# Designing a Two-Helix Binder Against Csm2

## The starting design

The target was Csm2 from Spirochaetales, a small subunit of a type III CRISPR complex. The binder was a 65-residue miniprotein: two helices joined by a long, aspartate-rich loop. Every structure and every effect on binding described here came from a prediction model, not from a laboratory test, so whether any of these designs really binds is unknown.

Target: MTDNNQGKAAWRAGYNQRPVQQAANLPSLPSLLTENGKLNAELFKEELLTQIAKAIQNVSKSQMRKVFDEVKRHKFALEAGQKWEDIYPQVLMQKAKISYLCKRKSEDNKIDESYYNNLKKLIFQLADDCRSAEAYKAYATFLEALYGYYYEIARRK

Starting design: QENEDFKEYLLEKMLEEAEDFIKYWKKEDDDDDDDDDDDDGDLVISEDDLELFEEFIEEVVEEAQ

Predicted starting complex, target first:
């Protein structure tokens, strides 16, 4: 019996071609610090922050808050006098944590993993640029600004 | 030599925290008021979770150089 599936395949293909919310591509990121070691103002352009927020907009607010709170905690530790060498492993741990999160979310059919993959790319690019306490503080400042843009458009509700 | 010692230091620190992270994973992921938009689990620590997480740790340490 070869009830070929031409009709079924065509109907399923048409049915499965509904518009799907997909993450926009993550834009290119400026460096955290300028060549002079100062906070790079290019990170705070509204167009950039809006593009990034859209690229991660369906990451859950719970997960984004965990990322933000962790970065803020490490910033406070640096401001309290902890050495960069003691914080740097935590930056690498953030990369491992986000990789784990992405893996878990990719295994859930109800979640569009593209937003979580964008978050992972973002964290990796920024973490790779965190080579000093000053870079990390810039990273934390950037993430604070981004969180504000993200929070306004996140669809949690 | 010093680079290799630095990598060993990083690995030691991160693996120590990995056990704590996996042990308390559900508490960090399960914020109460923020909502549980599609949270999918209670606290469960398994050998697969720890092994997977350690693989990511090893990858990021390798790239840190």

In the starting model, both helices lay against helical parts of the target. From binder helix 1, Leu10 met the target's Pro89 and Leu92, Met14 met Met93, Phe21 met Lys97 and Tyr100, and Ile22 also met Tyr100. From binder helix 2, Asp49, Leu52, Phe53 and Phe56 gathered around the target's Tyr100, while Val60 and Ala64 reached Leu92. Each candidate below was compared with the parent, the best design up to that point.

## The hydrophobic face of the two helices

The first candidate carried three binder mutations: phenylalanine 21 to leucine, aspartate 35 to glutamine and isoleucine 57 to arginine. Phe21 packed on the target's Lys97 and Tyr100, Asp35 sat in the loop without a lasting contact, and Ile57 grazed Met93 and Ala96. By the score, the candidate was far inferior, and the parent stayed. The model gave no reliable placement, so no new contacts could be read. Arginine's charge may have suited the greasy surroundings of position 57 poorly, but the three mutations cannot be separated.

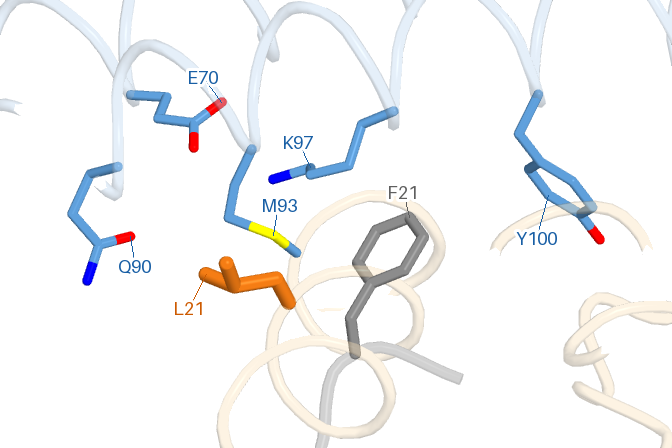
Phenylalanine 21 to leucine, with the old side chain gray, the new one orange and the target's residues, including Lys97 and Tyr100, blue. Here and below, any dashes link polar atoms that lie close in one sampled model; only those that persist from model to model count as bonds in the text.

The next candidate combined leucine 10 to tyrosine, aspartate 31 to asparagine and phenylalanine 56 to valine. Leu10 packed on the target's Pro89 and Leu92, Asp31 made no steady contact, and Phe56 covered Ala96, Ser99, Tyr100 and Lys103. Predicted affinity was lower, and the parent was kept. Again the model offered no dependable pose. Valine is much smaller than phenylalanine, so lost coverage at position 56 is one possible cause.

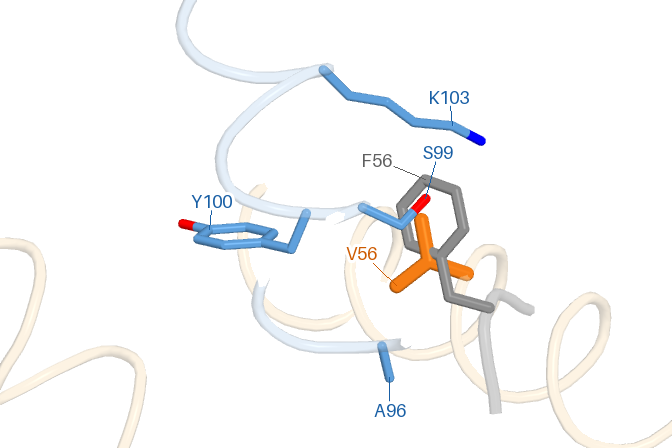
Phenylalanine 56 to valine, beside the target's Ala96, Ser99, Tyr100 and Lys103.

A single mutation followed near the end of helix 2: alanine 64 to glycine. Ala64 packed on the target's Leu92. The change was predicted to be harmful, and the parent remained. No trustworthy placement emerged, but glycine has no side chain to offer Leu92, which probably mattered.

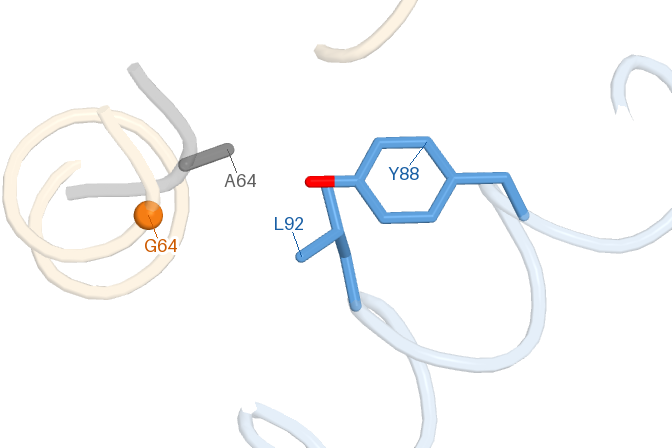
Alanine 64 to glycine, with the target's Tyr88 and Leu92.

Another candidate joined aspartate 29 to glutamate, leucine 52 to glutamate and phenylalanine 56 to isoleucine. Asp29 had no steady partner, Leu52 packed on the target's Tyr100 and Lys103, and Phe56 held the contacts described above. By the score, this candidate was superior, and all three mutations passed into the new parent. The pose shifted. Glu52 formed a salt bridge with Lys103, though near the like-charged Glu107 of the target; Ile56 kept Ala96, Ser99 and Tyr100; and Asp49 lost its hydrogen bond to Tyr100. The opposite charges at Glu52 and Lys103 likely helped, but the gain belongs to the set.

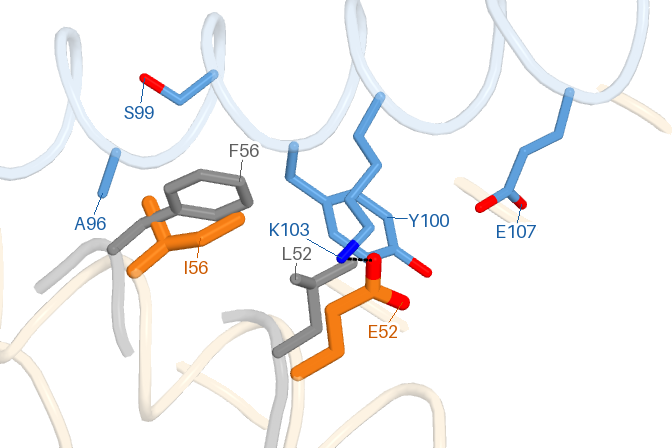
Phenylalanine 56 to isoleucine and leucine 52 to glutamate, with the target's Ala96, Ser99, Tyr100, Lys103 and Glu107.

## The polar edge of helix 1

Tyrosine 24 to arginine was tried alone. In the parent, Tyr24 packed on the target's Lys66. The mutation was predicted to be harmless, leaving binding about the same, and the parent was retained. Arg24 made no steady contact, perhaps because it and Lys66 are both positively charged.

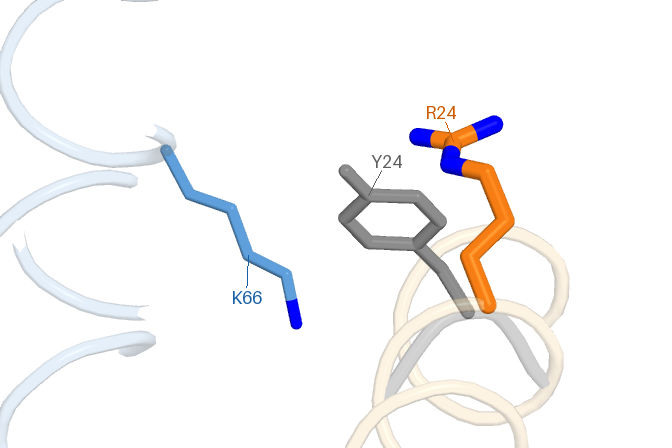
Tyrosine 24 to arginine, beside the target's Lys66.

The next pair was glutamate 17 to alanine and glutamate 28 to aspartate. Glu17 hydrogen-bonded to the target's Gln90, and Glu28 to Ser62. Together they were expected to hurt binding, so neither was carried forward. In the shifted pose, Ala17 only brushed Met93, whereas Asp28 kept Ser62 and added a salt bridge with Lys66. Alanine cannot replace the hydrogen bond to Gln90, which may explain the loss.

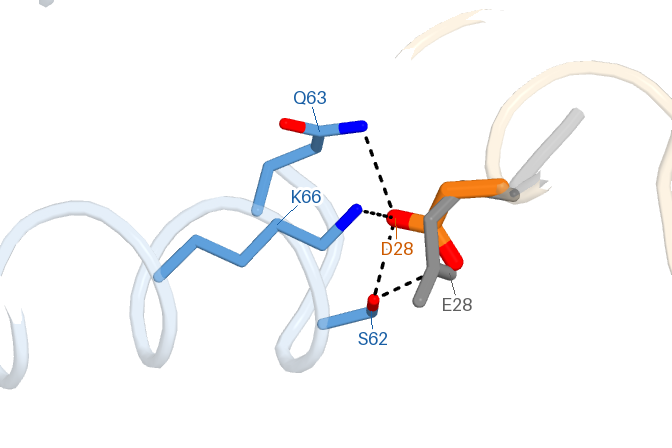
Glutamate 28 to aspartate, with the target's Ser62, Gln63 and Lys66.

A triple candidate held leucine 10 to phenylalanine, glutamate 28 to glutamine and aspartate 49 to tyrosine. Leu10 now packed on the target's Tyr88, Pro89 and Leu92; Glu28 hydrogen-bonded to Ser62; and Asp49 formed a salt bridge with Arg104. Predicted affinity was much lower, and the parent stood. The model did not settle on a pose. Uncharged tyrosine could not preserve the salt bridge to Arg104, a plausible contributor among three.

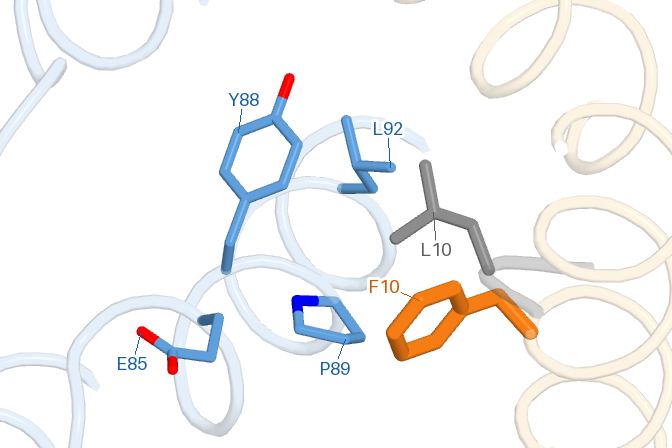
Leucine 10 to phenylalanine, with the target's Glu85, Tyr88, Pro89 and Leu92.

## Aromatic and sulfur-bearing side chains

Near the start of helix 1, phenylalanine 6 to leucine was tested by itself. Phe6 packed on the target's Tyr88. This mutation was expected to hurt, and the parent was unchanged. Leu6 found no steady contact, and elsewhere Asp49 lost its salt bridge with Arg104 while Glu29 gained one. Losing an aromatic partner for Tyr88 is the likeliest reason.

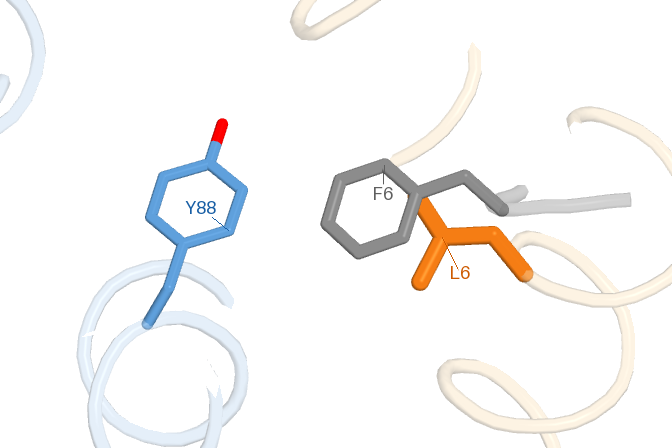
Phenylalanine 6 to leucine, beside the target's Tyr88.

Two mutations on the other helix and its tail came next: phenylalanine 53 to proline and glutamine 65 to aspartate. Phe53 packed on the target's Met93, Ala96, Lys97 and Tyr100, while Gln65 touched nothing steadily. By the score, the pair was far inferior, and the parent was kept. No credible pose resulted. Proline fits poorly within a helix and is smaller than phenylalanine, so it was probably the more damaging change.

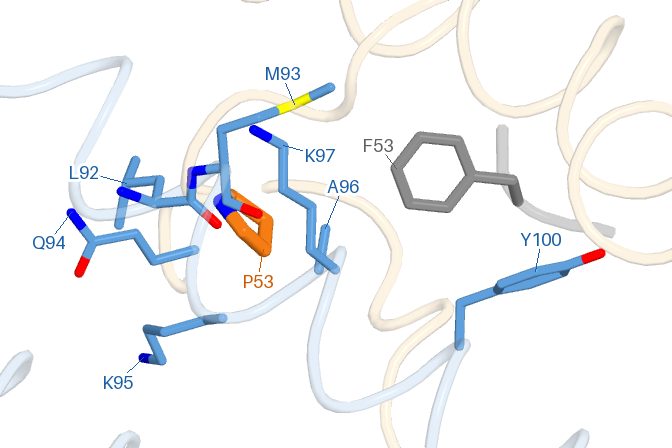
Phenylalanine 53 to proline, laid onto the parent's pose, with target residues including Met93, Ala96, Lys97 and Tyr100.

Phenylalanine 21 to methionine was then paired with glutamate 28 to isoleucine. Phe21 lay on the target's Lys97 and Tyr100; Glu28 hydrogen-bonded to Ser62. The candidate was predicted to be harmful, and the parent continued. Met21 kept only Lys97, Ile28 made no steady contact, and the shifted pose cost Ile22 its contact with Tyr100. Isoleucine cannot hydrogen-bond through its side chain, which may have contributed.

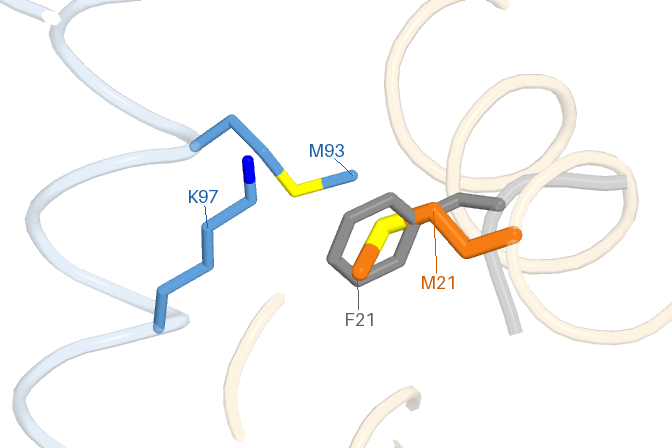
Phenylalanine 21 to methionine, with the old binder laid onto the new pose beside the target's Met93 and Lys97.

Methionine 14 to lysine was another single mutation. Met14 packed on the target's Leu92 and Met93. Predicted affinity was far lower, and the parent remained. The model gave no firm pose, but a positive charge set against two greasy side chains is a likely cause.

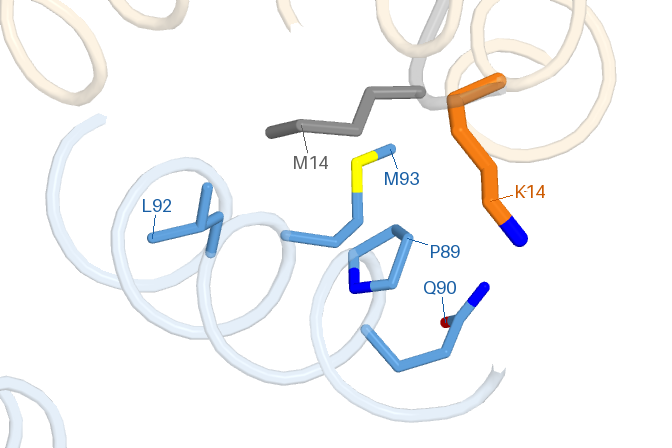
Methionine 14 to lysine, laid onto the parent's pose, with the target's Pro89, Gln90, Leu92 and Met93.

## The loop and the outer turns of helix 1

In the loop, valine 44 to glutamate was tried alone. Val44 had no steady contact with the target. The mutation was expected to help, and it was carried into a new parent. Glu44 touched nothing either; elsewhere, Tyr9 gained a hydrogen bond to the target's Asp86 and Tyr24 lost Lys66. These contacts do not clearly explain the improvement.

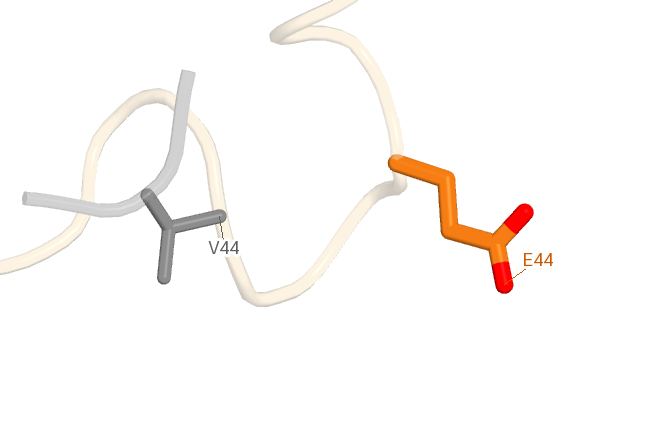
Valine 44 to glutamate, with the old binder laid onto the new pose and no target residue close enough to be drawn.

Three helix 1 mutations were then combined: lysine 13 to glycine, alanine 18 to methionine and glutamate 29 to arginine. Lys13 packed on the target's Pro89, while Ala18 and Glu29 lightly touched Met93 and Lys66, respectively. The set was far inferior by the score, and the parent stayed in place. No usable pose appeared. Arginine 29 would bring positive charge near Lys66, one possible problem among several.

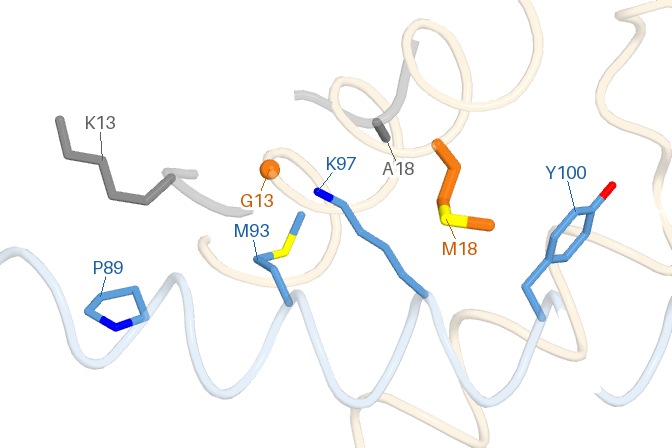
Alanine 18 to methionine and lysine 13 to glycine, with the target's Pro89, Met93, Lys97 and Tyr100.

The following candidate paired tyrosine 24 to tryptophan with aspartate 32 to glutamate. Neither old residue had a steady contact in the parent. Predicted affinity was higher, and both mutations entered the new parent. Trp24 packed on the target's Gln63 and Lys66, while Glu32 hydrogen-bonded to Ser60 and formed a salt bridge with Lys105. Glutamate's longer side chain may have helped it reach these partners, though the two mutations' shares are unknown.

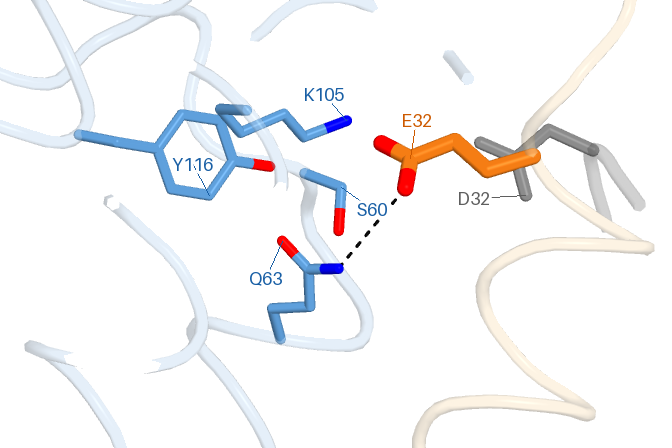
Aspartate 32 to glutamate, with the target's Ser60, Gln63, Lys105 and Tyr116.

## Core and edge together

Phenylalanine 21 to arginine, glutamate 28 to glutamine and isoleucine 56 to valine formed another triple. Phe21 packed on the target's Lys97, Tyr100 and Leu101; Glu28 hydrogen-bonded to Ser62 and packed on Gln63; Ile56 covered Ala96, Ser99 and Tyr100. The candidate was expected to hurt binding badly, and the parent was kept. The pose shifted, Arg21 sat close to like-charged Lys97, Gln28 lost Ser62, and Val56 kept only Ala96. Repulsion at Lys97 probably contributed.

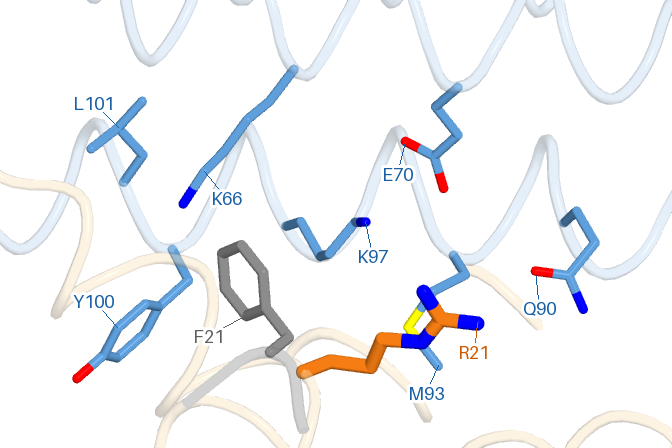
Phenylalanine 21 to arginine, with target residues including Met93, Lys97, Tyr100 and Leu101.

Leucine 10 to isoleucine, glutamate 17 to glutamine and glutamate 28 to threonine were also made together. Leu10 packed on the target's Tyr88, Pro89 and Leu92, Glu17 hydrogen-bonded to Gln90, and Glu28 held Ser62 and Gln63. By the score, the candidate was inferior, and the parent was retained. Ile10 and Gln17 preserved their contacts, but Thr28 only skimmed Gln63, and Tyr9, Lys13 and Met14 lost Pro89. Threonine's shorter side chain may account for the lost bond to Ser62.

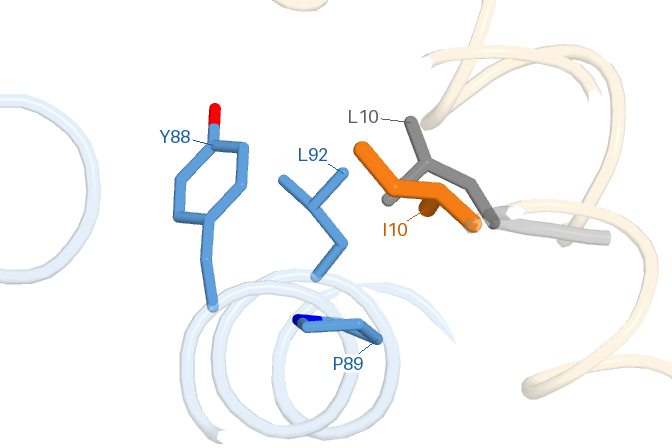
Leucine 10 to isoleucine, with the target's Tyr88, Pro89 and Leu92.

The best design was therefore the parent carrying glutamate at positions 29, 32, 44 and 52, tryptophan at 24 and isoleucine at 56. It was predicted to be far superior to the starting design, with a confidently modelled interface.

Final design: QENEDFKEYLLEKMLEEAEDFIKWWKKEEDDEDDDDDDDDGDLEISEDDLEEFEEIIEEVVEEAQ

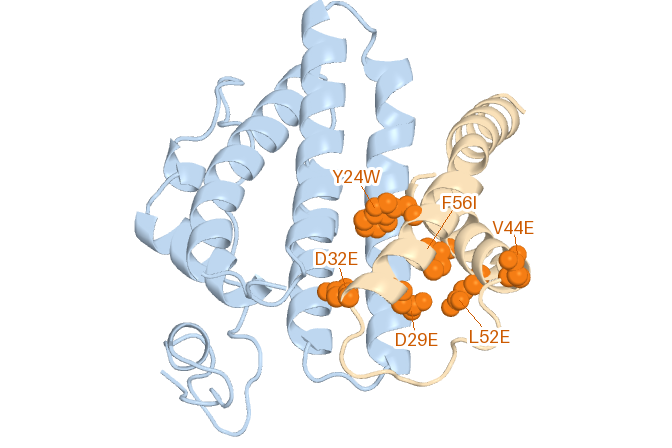
The whole final complex, with the target pale blue, the binder pale orange and the side chains that differ from the start shown as orange spheres.

## What this target wants from a binder

The predictions favor a greasy core flanked by acidic side chains. On helix 1, Phe6 facing the target's Tyr88 and Met14 facing Pro89, Leu92 and Met93 have the clearest support, because each was changed alone. On helix 2, Ala64 against Leu92 has the same support; glycine there was unfavorable.

Leucine at 10 and phenylalanine at 21 and 53 also look preferable, though their replacements were always tested in company. At 56, isoleucine appeared in a successful set, and valine in two unsuccessful ones.

Around this core, the target's Lys103, Arg104 and Lys105 favor acidic partners, modelled here as Glu52, Asp49 with Glu29, and Glu32. Glu28 is worth keeping for Ser62, with some doubt: every replacement came with other mutations, and aspartate kept that bond. Position 24 tolerated arginine, while tryptophan arrived in a favorable pair. Glutamate at 44 was favored for reasons the contacts leave open.

The predictions advise against lysine at 14 and, less certainly, against arginine at 21 and proline at 53.